# Mutating a nanobody against a SnoaL-like domain-containing protein

Target, a SnoaL-like domain-containing protein from Alphaproteobacteria: MTDQTITDAEKAFAPIRAYIDALNSGDVDGVRAAYHFPHVLFNRGRVVHYPTADSFSLGDFLNRVGPDGWVRSSIDSHRVVLSGPQKVHFDVRFTRWRADGSAIGVHHSLYIVTEIDGRWGLQSRSSYG

Starting nanobody, numbered sequentially along the chain: EVQLVESGGGVVQPGGSLRLSCVASRITNGLDYMAWYRQTPGNQRDWLATIFSDDRKTYADSVKGRFTVSRDNAKNTVYLQMNSLRPEDTALYYCRDLITNYWGQGTLVTVSS

Structure prediction before any mutation:
Amino acid sequence: MTDQTITDAEKAFAPIRAYIDALNSGDVDGVRAAYHFPHVLFNRGRVVHYPTADSFSLGDFLNRVGPDGWVRSSIDSHRVVLSGPQKVHFDVRFTRWRADGSAIGVHHSLYIVTEIDGRWGLQSRSSYG
Amino acid sequence: EVQLVESGGGVVQPGGSLRLSCVASRITNGLDYMAWYRQTPGNQRDWLATIFSDDRKTYADSVKGRFTVSRDNAKNTVYLQMNSLRPEDTALYYCRDLITNYWGQGTLVTVSS
Repeated sequence: MTDQTITDAEKAFAPIRAYIDALNSGDVDGVRAAYHFPHVLFNRGRVVHYPTADSFSLGDFLNRVGPDGWVRSSIDSHRVVLSGPQKVHFDVRFTRWRADGSAIGVHHSLYIVTEIDGRWGLQSRSSYG
Repeated sequence: EVQLVESGGGVVQPGGSLRLSCVASRITNGLDYMAWYRQTPGNQRDWLATIFSDDRKTYADSVKGRFTVSRDNAKNTVYLQMNSLRPEDTALYYCRDLITNYWGQGTLVTVSS
């Protein structure tokens, strides 16, 4: 990987950082701003399609992780799996935390970011739990 | 079904304070993830603050240090304490249950000299 390729991958990763920060703040508008729409989530054998920003909310996430005591997520590492001119696939490892600092668990997701009209955004997520 | 009713809005001079209340009824999942928003005419609703199940609180930069969100679970109520109010804080203020995405009807705050 050249220095230019590493810089481009870090530019493409910025929407994922913005998404996690907004999620940790409970800022649904920040999450929507980090995404591109239509946005697709594949999780637990289901395909969830968000055709517009208005179709997205935090309710499904909070219902899924709230019973476990979730209060924030942290990004542990990321790796480029595939990259091209306007699309990068990231393997992202992240930890979900409880208020007392104990870990709920470590999770992996494949995140697809795309550059559309000069903006990188998170277009799709494939999650393992 | 959750119903949210905001109150405590009114007219106040710049530099003044108001405390808004959001009373939840028929809530079965608690007040675990509650947020405050505001809306000015012709604009989308802006996120202001979130209170989490563990009482952690987050704020938009525009209100940090001036606004405080709090919760009283015994009264099924979330509060927004607004200090050092400015004319640009004039808006319709909403609470929101982030789990169900239900909104209240809003309470109007007018800050004018």

All structures and outcomes described here were computed, and none was measured in an experiment.

## The binder's CDR2, Tyr33 and CDR3

In the first trial, Thr50Glu and Arg96Met in the binder were expected to lower affinity sharply. Thr50 had hydrogen-bonded to the backbone of target Ser25 and Gly26, while Arg96 sat near the like charge of target Arg32. The variant could not be placed reliably. Any relief of repulsion may have been outweighed by forcing a long, charged glutamate against the target backbone. The starting nanobody remained the working design.

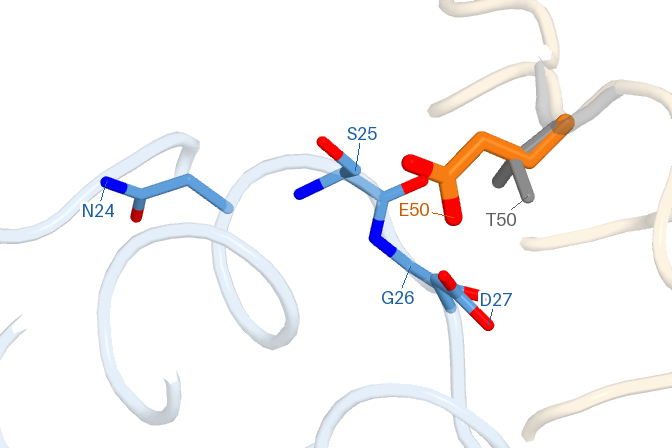
Thr50Glu overlaid on the earlier pose near target Ser25 and Gly26, with the old side chain gray, the new one orange and target residues blue. In every panel, a dashed line is a polar contact in that particular model; the description keeps to bonds found in a majority of the models.

Probably, Thr50Pro with Phe52Leu left the nanobody binding far less tightly. Phe52, in CDR2, had rested against target Ser25 and Trp70, and no dependable pose emerged after the change. Proline lacks threonine's hydroxyl and leucine lacks a flat ring, so either loss could have mattered.

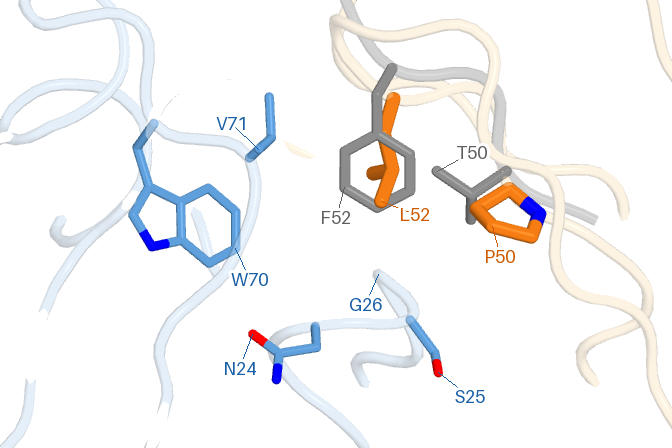
Thr50Pro and Phe52Leu beside target Ser25, Gly26 and Trp70.

Tyr33Phe with Phe52Tyr likely disfavored complex formation strongly. Tyr33, in CDR1, had touched target Leu62 and hydrogen-bonded to the backbone of target Trp70. Merely removing one hydroxyl and adding another left the binding mode uncertain, suggesting that the two aromatic sites were not interchangeable.

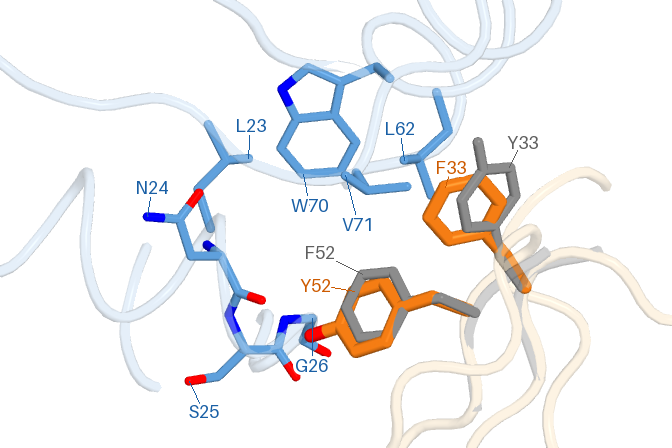
Tyr33Phe and Phe52Tyr on the earlier pose, near target Ser25, Leu62 and Trp70.

Carrying Tyr33Phe and Phe52Leu, the nanobody was probably a weaker binder than the working design. It adopted a different pose, with Phe33 against target Ala14 and Pro15, and Leu52 against target Ala33. The milder setback was therefore no evidence that the original site tolerated these mutations.

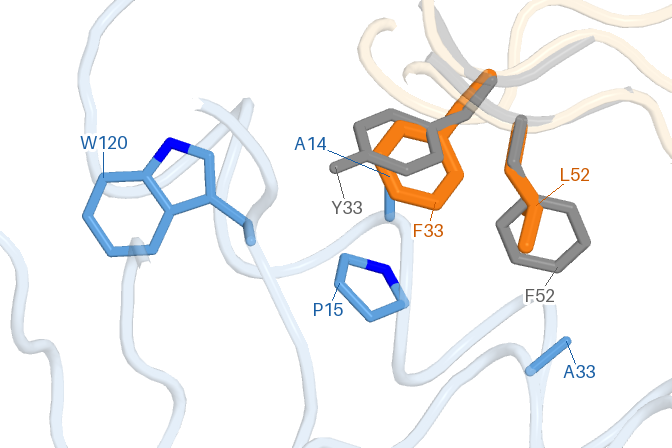
Tyr33Phe and Phe52Leu near target Ala14, Pro15 and Ala33, with the old binder overlaid on the new pose.

Tyr33Glu, Phe52Leu and Asn101Asp were expected to reduce affinity greatly. Asn101, in CDR3, had lain against target Ser57. No convincing complex was found, perhaps because two rings were lost and a carboxylate was introduced where Tyr33 had met the nonpolar target Leu62.

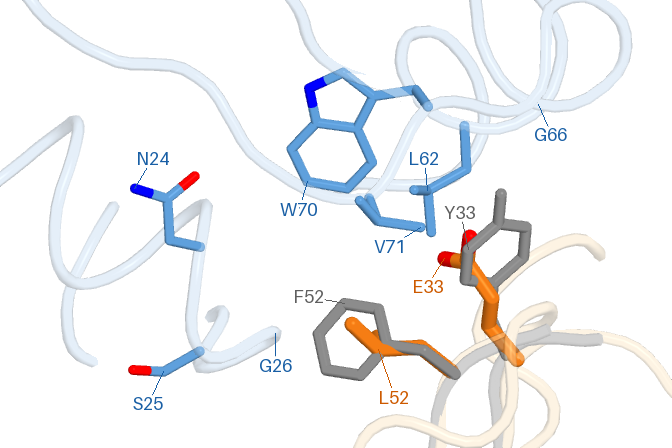
Tyr33Glu and Phe52Leu on the earlier pose, near target Leu62 and Trp70.

Tyr33Glu and Phe52Leu, now with Asn101Leu, probably made binding much looser too. The pose was again unresolved. Since acidic and hydrophobic residues at binder position 101 fared alike, the two shared mutations were the likelier cause.

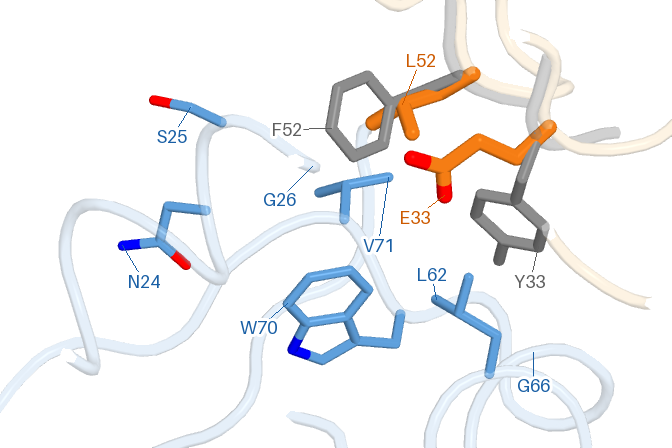
Tyr33Glu and Phe52Leu superimposed on the earlier pose by target Ser25, Leu62 and Trp70.

Thr50Gly with Phe52Tyr likely worked heavily against complex formation. Glycine removed the side chain that had bonded to the target backbone, and tyrosine added a polar group to the ring beside target Trp70. Either could explain why no clear pose remained.

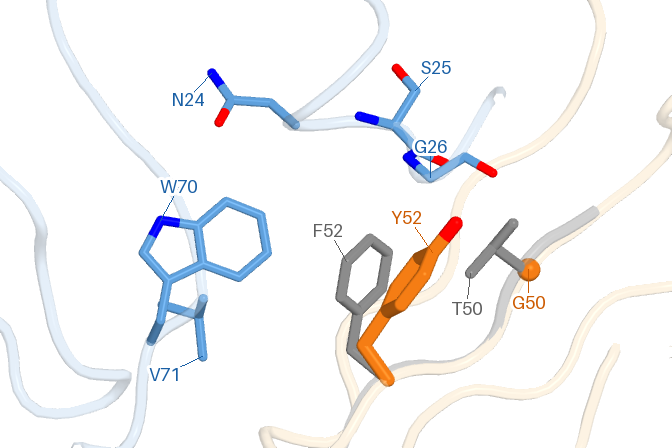
Thr50Gly and Phe52Tyr on the earlier pose, near target Ser25, Gly26 and Trp70.

With Tyr33Gly and Leu98Phe, the nanobody was probably a far weaker binder than the working design. Leu98, in CDR3, had only grazed target Gly26, Leu58, Gly59 and Leu62. The variant's placement was uncertain, and a larger residue there apparently could not make up for losing the tyrosine.

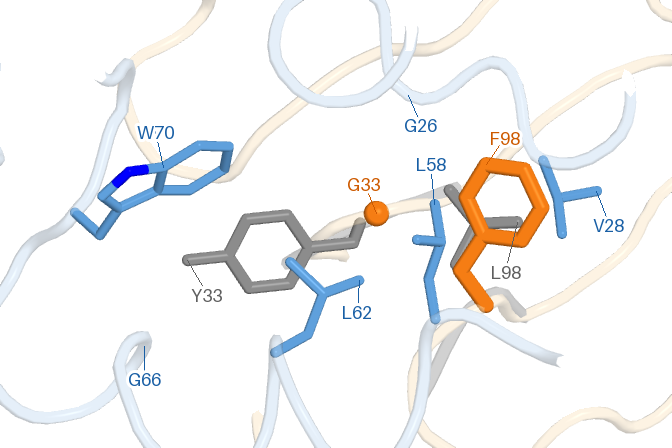
Tyr33Gly and Leu98Phe on the earlier pose, near target Leu58, Leu62 and Trp70.

## Along CDR2 and across to the other loops

Ser53Lys and Lys57Thr in CDR2 were expected to raise affinity for the target. Neither original residue had a consistent target contact. Afterward, Lys53 brushed target Gly66 and Thr57 still had none. Lysine's reach may have helped, but so faint a contact explained little, and neither mutation was tested alone. Both entered the working design.

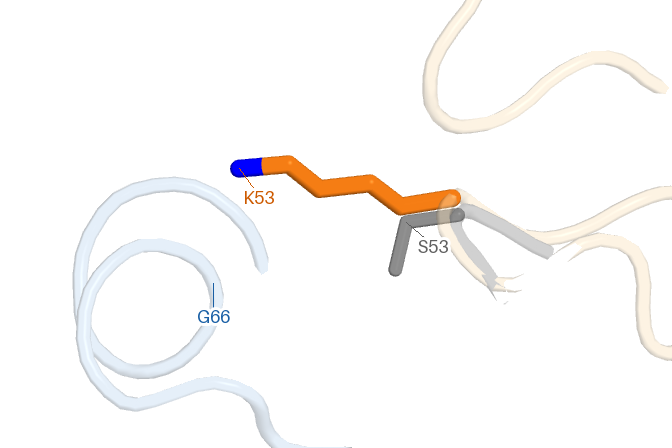
Ser53Lys beside target Gly66.

Probably, Phe52Ile with Leu98Gly left this new design binding much less tightly. Phe52 had covered target Ser25, Gly26 and Trp70, while Leu98 had by then settled against target Leu62 and shared a backbone hydrogen bond with target Gly59. No reliable pose survived. Both mutations removed nonpolar surface, and glycine may also have loosened CDR3.

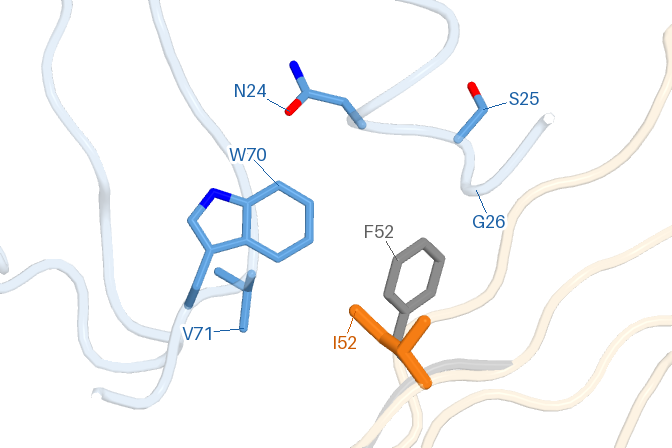
Phe52Ile on the earlier pose, near target Ser25, Gly26 and Trp70.

Thr50Gln, Phe52Met and Thr58Ser likely hindered complex formation severely. All three original residues had met target Ser25, both threonines through hydrogen bonds to its backbone. The variant had no well-defined pose, possibly because flexible glutamine and methionine fitted this patch poorly.

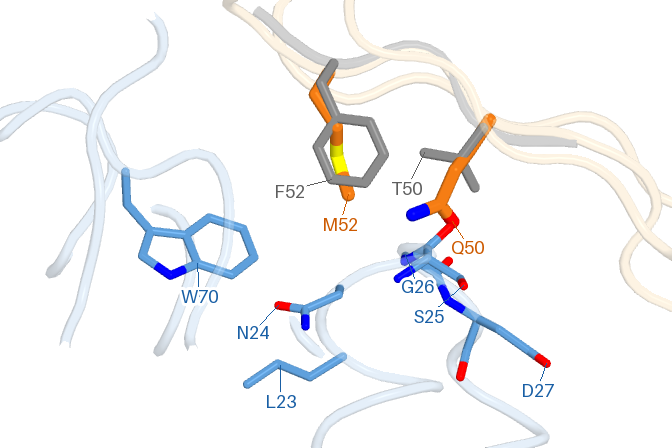
Thr50Gln and Phe52Met on the earlier pose, near target Ser25, Gly26 and Trp70.

Carrying Asp54Ile, Thr58Ser and Ile99Ala, the nanobody was probably a much weaker binder than the working design. Ile54 kept aspartate's contact with target Val71 but lost that with target Ala99. Ser58 still touched target Ser25, without the hydrogen bond. Binder residue 99, shortened to alanine, gave up target Leu62 and only skimmed target Ser57 and Gly59. These losses may have added up.

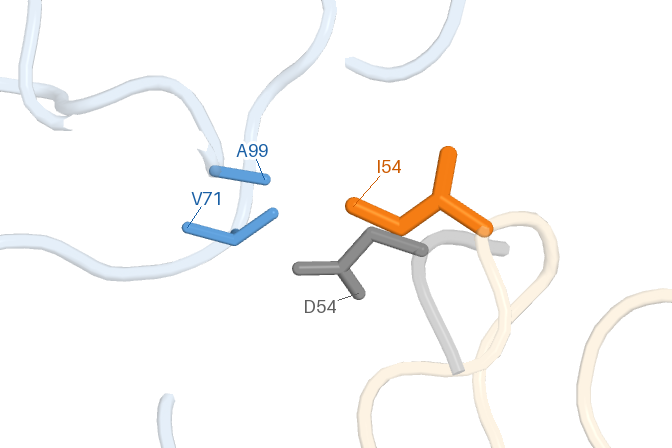
Asp54Ile beside target Val71 and Ala99.

Tyr33Ile, Phe52Arg and Asn101Ser were expected to lower affinity steeply. Asn101 had scarcely reached target Ser57, so the lack of a credible pose more plausibly arose from removing the rings against target Leu62 and Trp70. Arginine also brought a charge that would be costly to bury.

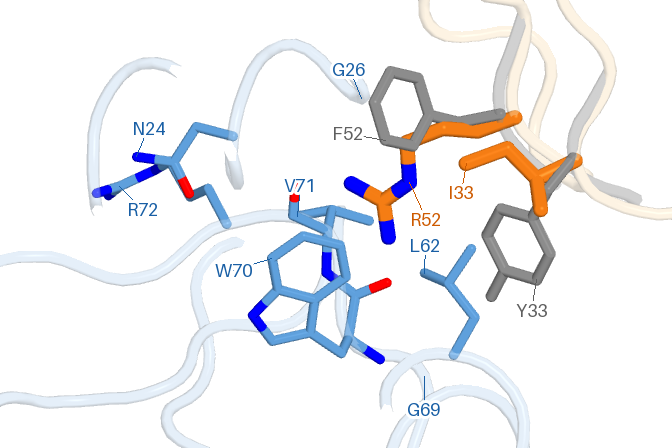
Tyr33Ile and Phe52Arg on the earlier pose, near target Leu62, Trp70 and Arg72.

Probably, Gly30Ser, Asp54Gly and Asn101Gly left the nanobody binding more tightly. Ser30 and Gly101 had no lasting target contacts, and Gly54 lost target Val71 while barely reaching target Ala99. The gains appeared elsewhere: Tyr33 now pressed against target Gly66 and Trp70, and Phe52 against target Val71. Trimming peripheral side chains may have let the rings settle closer, although no single mutation could be credited. All three were carried forward.

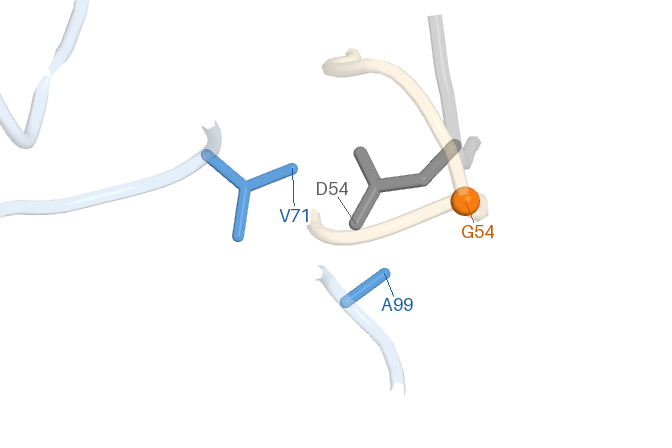
Asp54Gly beside target Val71 and Ala99.

## CDR3 and the target helix around Leu62

Ile99Leu likely favored complex formation. Isoleucine had contacted target Leu62. Leucine kept that contact and added both packing and a backbone hydrogen bond with target Asn63. The two side chains are equal in size, so moving the branch away from the backbone presumably let the loop fit the helix better. Leu99 joined the working design.

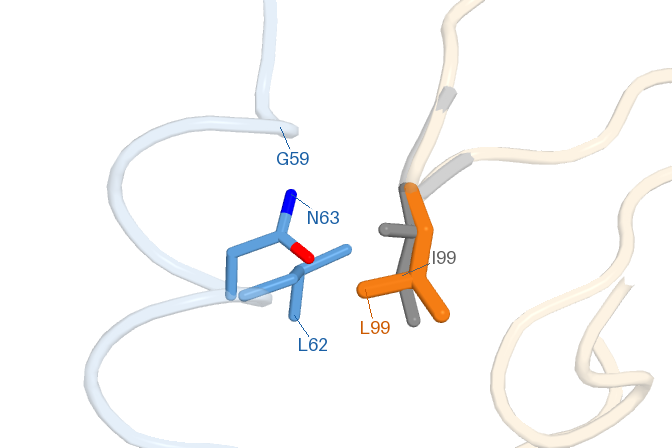
Ile99Leu beside target Gly59, Leu62 and Asn63.

## The target surface around Gly26 and Trp70

Carrying Thr50Asn, the nanobody was probably a far weaker binder than the working design. Threonine had bonded to the backbone of target Ser25 and lain against target Gly26, whereas asparagine only grazed these and target Asn24. Binder Phe52 also lost target Ser25, and a new contact between binder Arg56 and target Arg72 did not compensate. This lone mutation suggested that the site needed threonine's shape as well as its polarity.

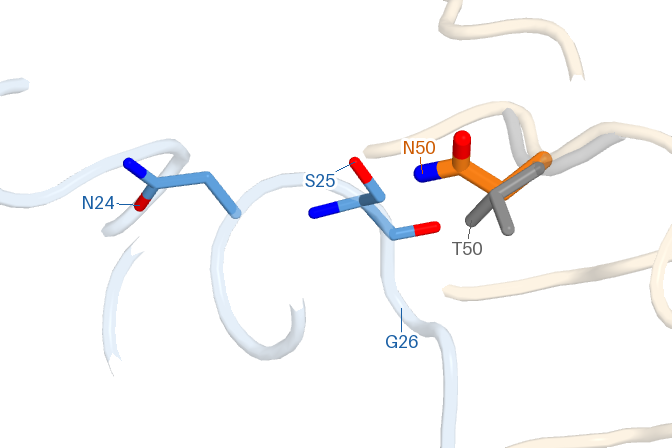
Thr50Asn beside target Asn24, Ser25 and Gly26.

Tyr33Phe and Arg96Trp were expected to cut affinity drastically. Phenylalanine could not make tyrosine's hydrogen bond to the backbone of target Trp70, and tryptophan traded the like charge near target Arg32 for a bulky ring. Without a trustworthy pose, the contacts could not show which mattered more.

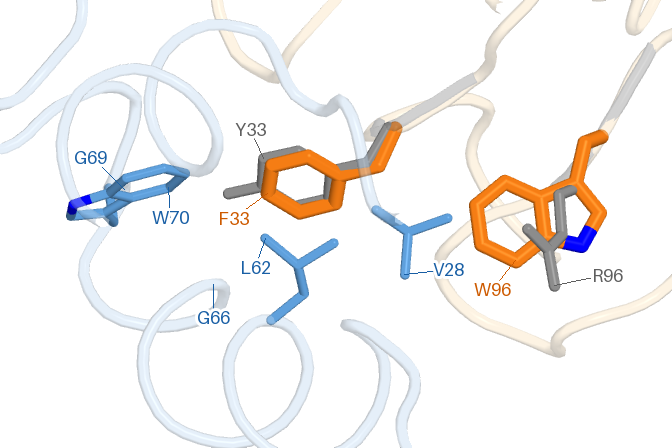
Tyr33Phe and Arg96Trp on the earlier pose, near target Val28, Leu62 and Trp70.

Probably, Tyr33Glu with Leu98Met left the nanobody binding far less tightly. Tyr33 had spanned target Leu62, Gly66 and Trp70, and Leu98 had also leaned on target Leu62. The pose became uncertain. Glutamate in this largely nonpolar setting seemed the likelier cause, though methionine may have contributed.

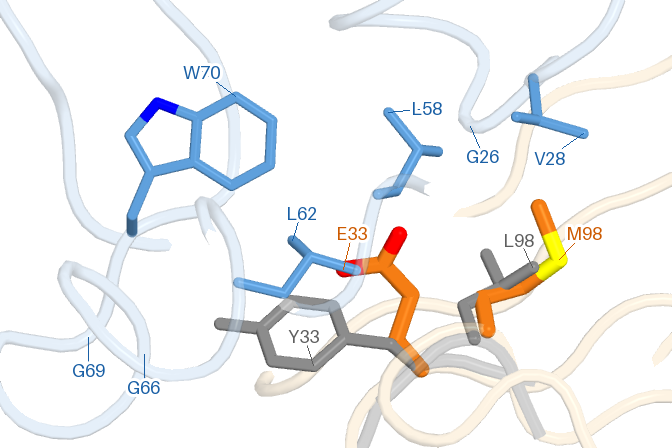
Tyr33Glu and Leu98Met on the earlier pose, near target Leu62, Gly66 and Trp70.

## The whole interface

The best design combined Gly30Ser, Ser53Lys, Asp54Gly, Lys57Thr, Ile99Leu and Asn101Gly. It was predicted to bind far better than the starting nanobody, with a confidently modelled interface.

Final sequence: EVQLVESGGGVVQPGGSLRLSCVASRITNSLDYMAWYRQTPGNQRDWLATIFKGDRTTYADSVKGRFTVSRDNAKNTVYLQMNSLRPEDTALYYCRDLLTGYWGQGTLVTVSS

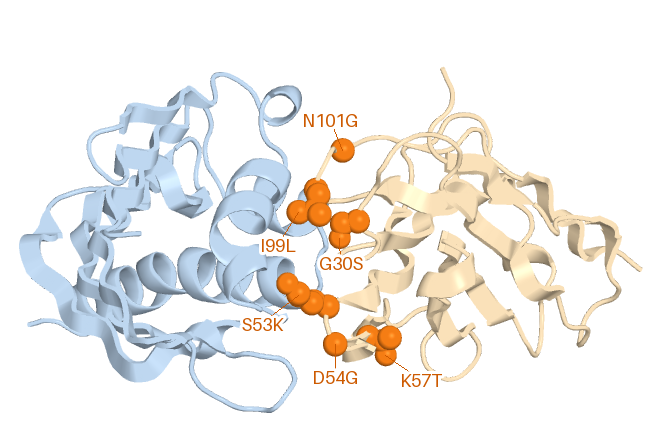
The final complex, with the target pale blue, the binder pale orange and the mutated side chains as orange spheres.

The predictions favored a binder that paired aromatic packing with hydrogen bonds to the target backbone. Binder Tyr33 supplied a ring against target Leu62, Gly66 and Trp70 and a hydroxyl for the Trp70 backbone. Binder Phe52 bridged target Asn24, Ser25, Trp70 and Val71. Threonines at binder positions 50 and 58 bonded to the backbone of target Ser25. Binder Trp47 covered target Ser25 and Asp27, and binder Arg56 bonded to the backbone of target Asn24 and Val71, though neither binder residue was varied.

Around this core, the predictions favored leucine at binder position 99, alongside Leu98 on the target helix. With less certainty, because they arrived in groups, they favored small residues at binder positions 54 and 101 and lysine at 53, which in the final design bonded to the backbone of target Gly66 and touched target Gly69.

They argued against replacing binder Tyr33, Thr50 or Phe52, even conservatively: every variant that did so fared worse, although only Thr50 was changed alone. Binder Arg96 remained near target Arg32, and its removal was only ever tried alongside a core mutation. The favored course was to preserve the rings and backbone hydrogen bonds and adjust the fit around them.